# A nanobody against a deaminase from Oceanobacillus zhaokaii

The binder covers an N-terminal helix and a neighbouring strand of its target, a CMP/dCMP-type deaminase domain-containing protein from Oceanobacillus zhaokaii. Every structure and binding outcome here comes from computational prediction, not measurement.

Target sequence: MYTNAIRHTQEQLQTDDLSGYIMYASGEPCPMCLTAMYFAGIEKVYYCASVDAAAEVGLGEPKMIYEDLQITKAERSLSMVQMPLNEGQENPMKLWKERS

Starting nanobody: QVQLVETGGGLVQAGGSLRLSCAASGNISSGSIMGWYRQAPGKQRELVAAINSNGTLLYADSVQGRFTISRDNAKNAVYLQMNSLTPEDTAVYFCNAKDIDYEDLRLLADYWGQGTQVTVSS

The two are predicted to dock like this:
Amino acid sequence: MYTNAIRHTQEQLQTDDLSGYIMYASGEPCPMCLTAMYFAGIEKVYYCASVDAAAEVGLGEPKMIYEDLQITKAERSLSMVQMPLNEGQENPMKLWKERS
Amino acid sequence: QVQLVETGGGLVQAGGSLRLSCAASGNISSGSIMGWYRQAPGKQRELVAAINSNGTLLYADSVQGRFTISRDNAKNAVYLQMNSLTPEDTAVYFCNAKDIDYEDLRLLADYWGQGTQVTVSS
């Protein structure tokens, strides 16, 4: 698996913050790369090859994931099941907030 | 040991153009990321543009559309074409090359030029 260009750039620049920068890439970012761009603060990316084009040559997982993200959680191929807290269990989100 | 040498700086009127060149005096891996930084008096050095080994480009928002970075891997050289210059572009421009470990992204070497002055008069 080739290295994510955004993570590559962040480590070399010794910063997680790329706010105020515009990226040009050869291909449409995969969902993992897109998430990294959101967290880095990038607001604009230009790309050449689409995920549709990548799927035509057998690299279809990014396209499938993008499509999956557009539908409701219950319909996705990745099953995610919420298991609510029982009475008396500590709430992790409350603990997180108290530590911040 | 690698030395980076910048050329092409100078004085230019607003609206004008300059082309910066940076050449390595030694071998730089074709897998390196190269770029240009600038530092105006009293300000922190900021990245202007970078180009990695796979051709991915990064530009500061303030220069997008006006500046173009390019790279000649055979010469281990990087260029910055600067068009539509404004006085706010006045700074010392530094060439940078970073070699990284392909597998774990660790910085193996960090090379800097001594800088070239760009002055844009109104």

Numbering runs sequentially along each chain, with no antibody scheme. Initially, the binder's CDR2 and nearby framework follow target residues G20 to Y24, while CDR1 and CDR3 meet the helix at H8, E11 and Q12. Each variant is built on and compared with the reference, the best design so far.

## L57I, Y59A and K98R

What do these replacements do to the starting nanobody? Binder L57 and Y59 lie against target Y24 and form backbone hydrogen bonds with Y24 and I22 respectively, while binder K98 touches target Q12.

The modelled interface improves, and this variant becomes the reference. Both backbone bonds survive, and I57 and R98 keep their predecessors' contacts. A59 no longer packs against Y24, and binder Q64 switches its hydrogen bond from target Y24 to Y46. The ring at 59 seems dispensable here, though no single replacement can be credited.

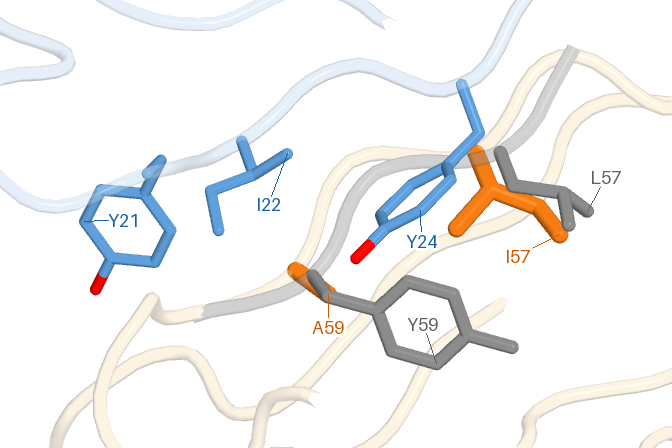
Y59A and L57I beside target Y21, I22 and Y24, with old side chains gray, new ones orange and target residues blue. In every panel, a dashed line is a polar contact in that particular model; the text follows the consensus of the predictions, so the two can differ.

## S32I

How does isoleucine fare in place of CDR1's S32, which only grazes target Q12?

The variant is predicted to bind worse and has no reliable pose. A branched hydrocarbon may be awkward beside the polar glutamine.

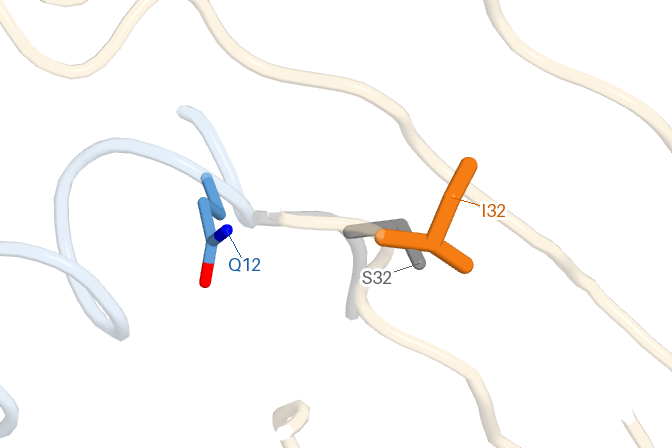
S32I near target Q12, overlaid on the reference pose.

## L58I

What happens when L58, nestled against target L18, Y21 and M23, becomes isoleucine?

The modelled interface deteriorates sharply, and the binder's placement is uncertain. Isoleucine is equally hydrophobic but branches nearer the backbone, so shape may matter in this setting.

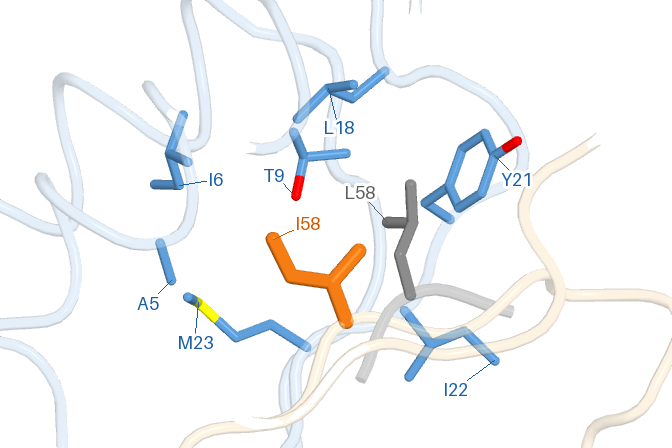
L58I among target T9, L18, Y21 and M23.

## G55D, A59Y and D104Y

What comes of changing CDR2 and CDR3 together? Binder G55 brushes target Y24, A59 bonds to the backbone of target I22, and D104 has no lasting contact.

The combination is computed to be strongly unfavorable, with no trustworthy pose. Tyrosine merely restores the starting residue at 59. Losing glycine's flexibility could strain CDR2, but the causes cannot be separated.

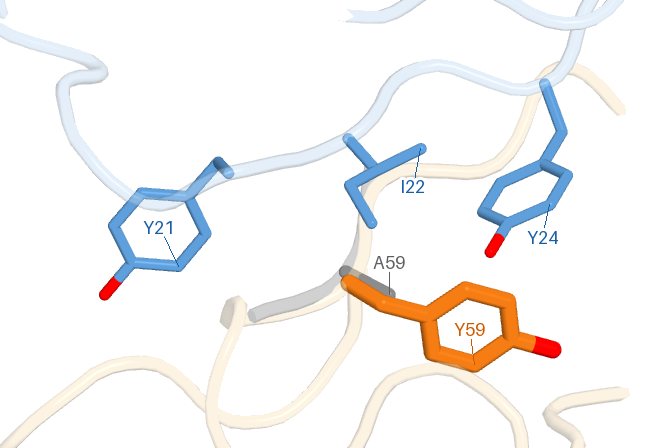
A59Y near target Y21, I22 and Y24, overlaid on the reference pose.

## N52L, L58Y and Y102L

How do two new leucines and a tyrosine fare? Binder N52 lightly touches target A5, L58 sits against L18, Y21 and M23, and Y102 rests on H8.

Predicted binding is much worse, and no dependable pose emerges. Tyrosine may crowd the hydrophobic patch at 58, although losing polar groups at 52 and 102 could also contribute.

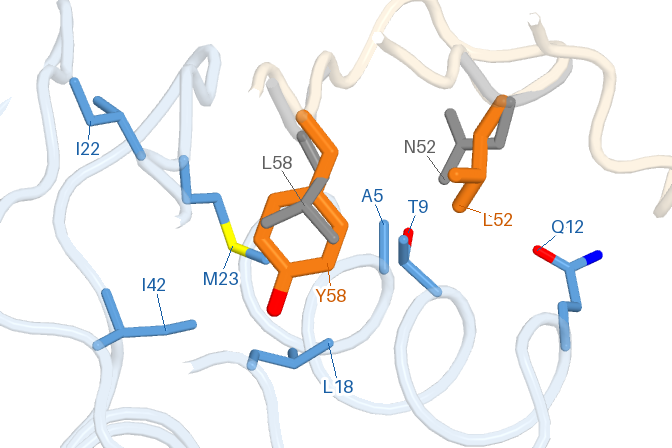
L58Y and N52L near target A5, L18 and M23, overlaid on the reference pose.

## G31Y

What does an aromatic ring do at CDR1's G31, which just reaches target Q12?

The modelled interface deteriorates, leaving the pose in doubt. The loop may need glycine's small size or backbone freedom beside the helix.

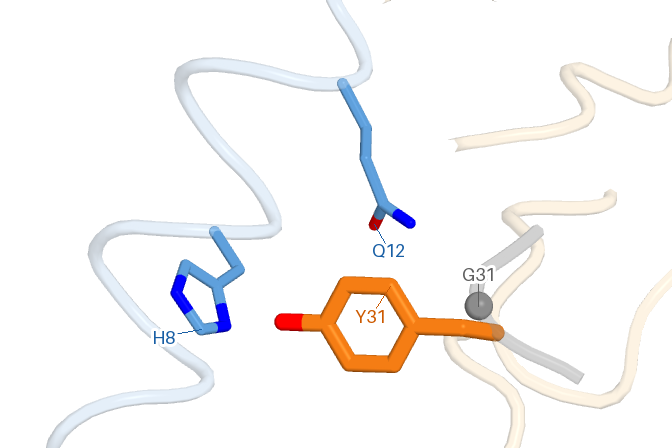
G31Y near target H8 and Q12, overlaid on the reference pose.

## Y102F

What follows when binder Y102, lying against target H8, loses its hydroxyl?

This variant is predicted to bind far worse and cannot be placed reliably. The known contact does not explain this, since phenylalanine retains the ring.

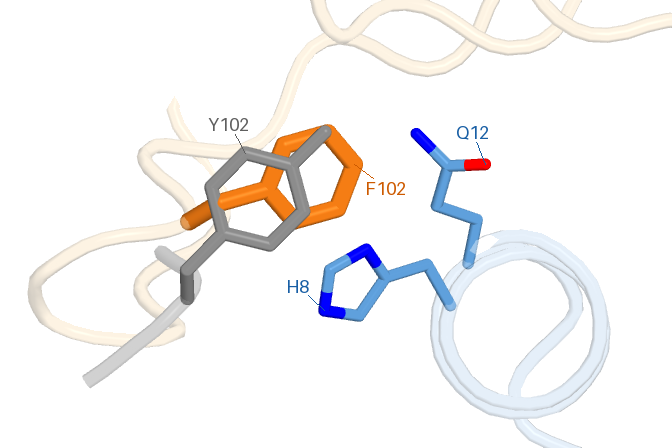
Y102F near target H8 and Q12, overlaid on the reference pose.

## G31S, A59N and R98F

What is the effect of one replacement in each CDR? Binder G31 skims target Q12, A59 pairs with the I22 backbone, and R98 leans on Q12.

Together they are computed to be highly unfavorable, and the pose is unresolved. Phenylalanine removes a charge beside a polar helix face, and serine restricts the loop at 31, but neither effect is isolated.

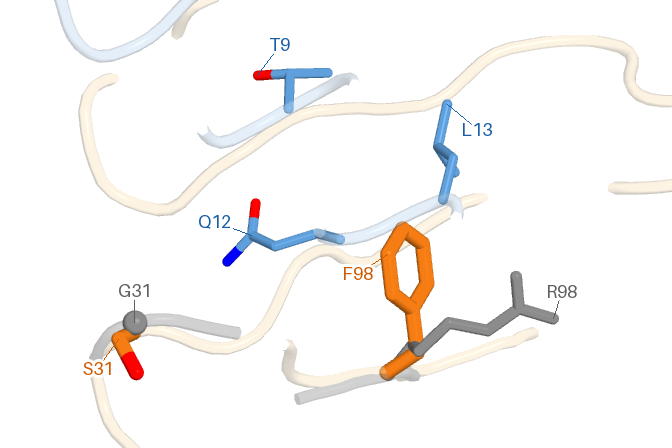
R98F and G31S near target T9, Q12 and L13, overlaid on the reference pose.

## L58G

What if binder L58 gives up the side chain that meets target L18, Y21 and M23?

The modelled interface deteriorates severely, with no credible pose. Glycine probably leaves the hydrophobic patch uncovered and loosens the binder's strand.

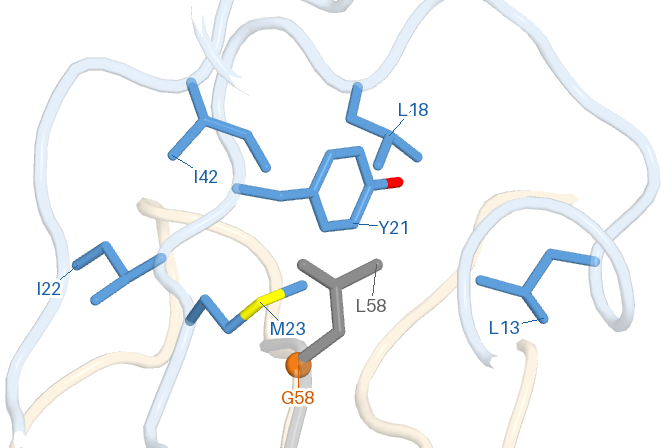
L58G near target L18, Y21 and M23, overlaid on the reference pose.

## I100W

How does tryptophan compare with CDR3's I100, which touches target Q12?

Predicted binding is essentially unchanged, so the reference stays. W100 finds no steady partner, suggesting that isoleucine's contact contributes little.

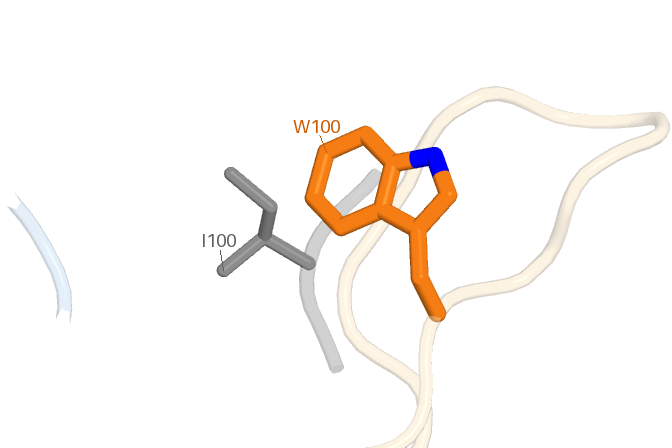
I100W with the reference overlaid on the variant's pose, and no target residue near enough to draw.

## A59Y, R98K and D104G

What happens when two starting residues return alongside a new glycine? Binder A59 bonds to the backbone of target I22, R98 contacts Q12, and D104 has no regular partner.

The variant is predicted to bind much worse and lacks a convincing pose. The reversions may undo the earlier gain, or glycine may loosen CDR3.

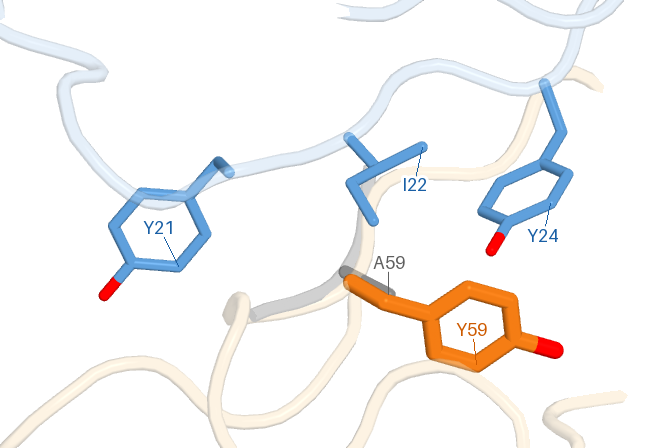
A59Y beside target Y21, I22 and Y24, overlaid on the reference pose.

## L58V

How does valine do in place of binder L58, against target L18, Y21 and M23?

The replacement is computed to be very unfavorable, with the pose again uncertain. Valine may be too short for the patch. Since isoleucine also fares poorly in this reference, early branching may contribute.

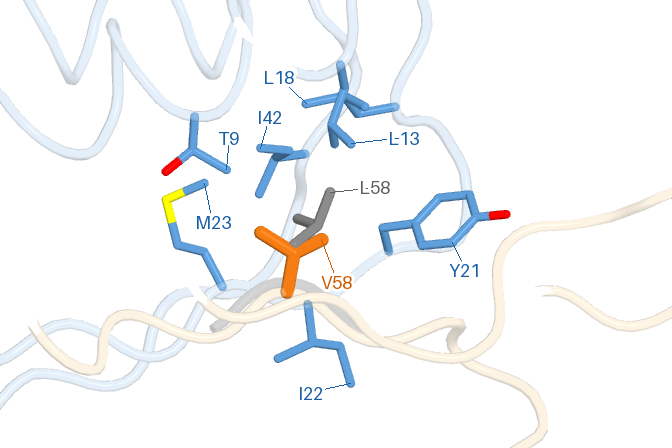
L58V near target L18, Y21 and M23, overlaid on the reference pose.

## N54S, L58I and I100T

What does isoleucine at 58 do alongside two small polar residues? Binder N54 has no steady contact, L58 meets target L18, Y21 and M23, and I100 touches Q12.

The modelled interface improves greatly, making this the new reference. S54 hydrogen-bonds to the backbone of target M1. I58 keeps Y21 and M23 and exchanges L18 for the helix's T9, while T100 has no steady partner. Binder T56 gains target A25, and R98 gains H8.

L58I alone is computed to be strongly unfavorable, so its effect appears to depend on its companions, perhaps through a different seating against the helix.

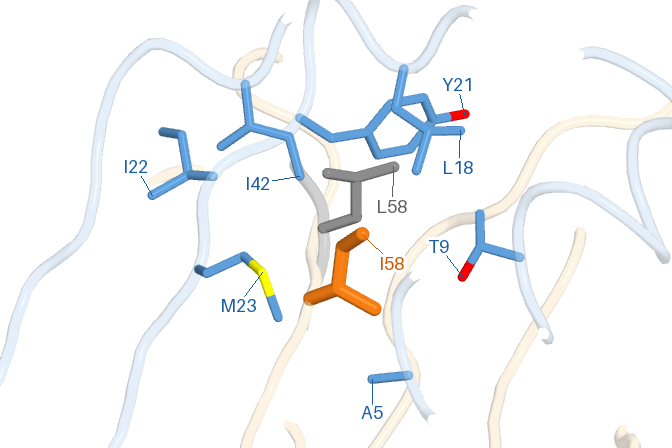
L58I among target A5, T9, L18, Y21 and M23.

## I33L, T56I and I58T

What results from reshaping three contact residues? Binder I33 now lies against target N4 and H8, T56 against Y2 and A25, and I58 against T9, Y21 and M23.

Predicted binding is far worse, and the pose shifts. L33 moves to target Q12 and L13, I56 to A5 and I6, and T58 to L13 and Y21. New hydrogen bonds to target T9 and Q12 evidently do not compensate. The smaller, polar T58 loses M23, a plausible cause, though the other replacements may share responsibility.

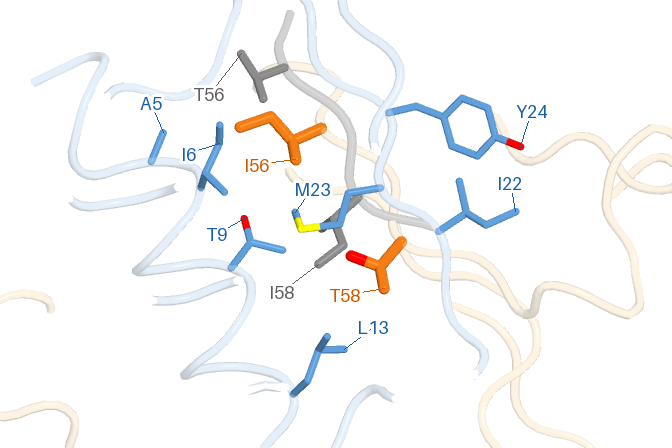
I58T and T56I near target A5, I6, L13 and M23.

## T56V

What if binder T56, touching target Y2 and A25, trades its hydroxyl for a methyl?

The variant is predicted to bind better and becomes the reference. V56 keeps both contacts and adds target M1 and A5. Valine has threonine's shape, and its nonpolar surface probably suits these hydrophobic neighbours better. The backbone of binder G31 also gains hydrogen bonds to target N4 and H8, while the framework gives up some contacts.

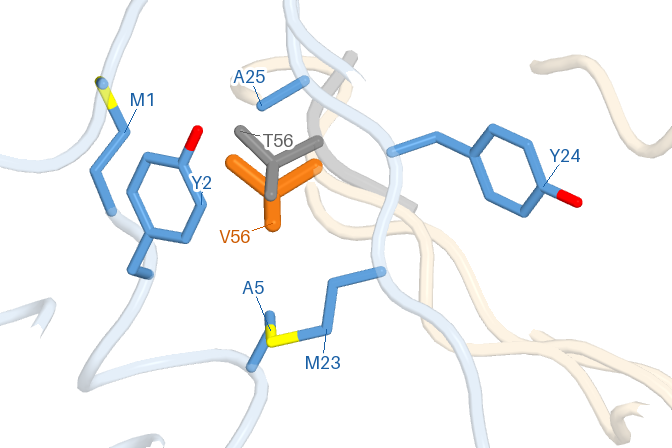
T56V among target M1, Y2, A5 and A25.

## S54N

What happens when binder S54, now resting against target M1, reverts to asparagine?

The modelled interface holds about level, and serine is retained. N54 hydrogen-bonds to the M1 backbone, so either small polar residue seems to serve.

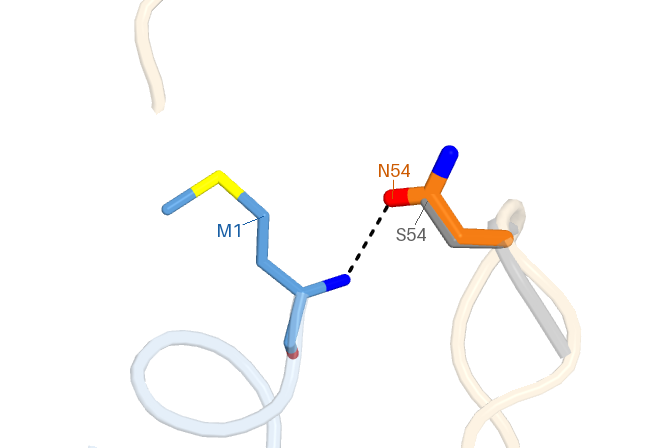
S54N beside target M1.

## What this target wants

The best design is the T56V variant, which carries N54S, T56V, L57I, L58I, Y59A, K98R and I100T. It has a confident modelled interface and is predicted to bind far better than the starting nanobody.

Final nanobody: QVQLVETGGGLVQAGGSLRLSCAASGNISSGSIMGWYRQAPGKQRELVAAINSSGVIIAADSVQGRFTISRDNAKNAVYLQMNSLTPEDTAVYFCNARDTDYEDLRLLADYWGQGTQVTVSS

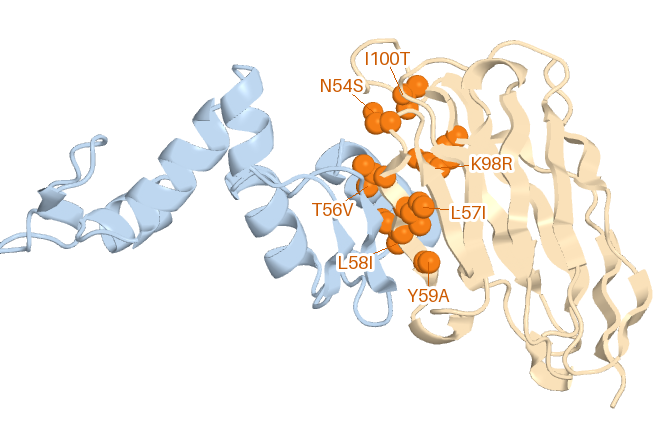
The final complex, with the target pale blue, the binder pale orange and side chains that differ from the start as orange spheres.

The predictions favor backbone pairing of binder residues 57, 59 and 61 with target Y24, I22 and G20, beside a hydrophobic core. Binder V56 covers target M1, Y2, A5 and A25, while I58 bridges the helix at A5, I6 and T9 and the strand at Y21 and M23. Framework L47 adds packing against target L13 and Y21.

Along the helix's polar face, they favor hydrogen-bonding partners. Binder R98 forms a salt bridge with target E11 and bonds to H8, N96 and D110 bond to Q12, and N52 and the G31 backbone bond to N4. Positions 54 and 100 appear more tolerant.

The predictions argue against bulky replacements at binder positions 31 and 32, removing the hydroxyl of Y102, and small side chains at 58. Even isoleucine at 58 is favored only in combination, so that position is best judged together with the rest of the design.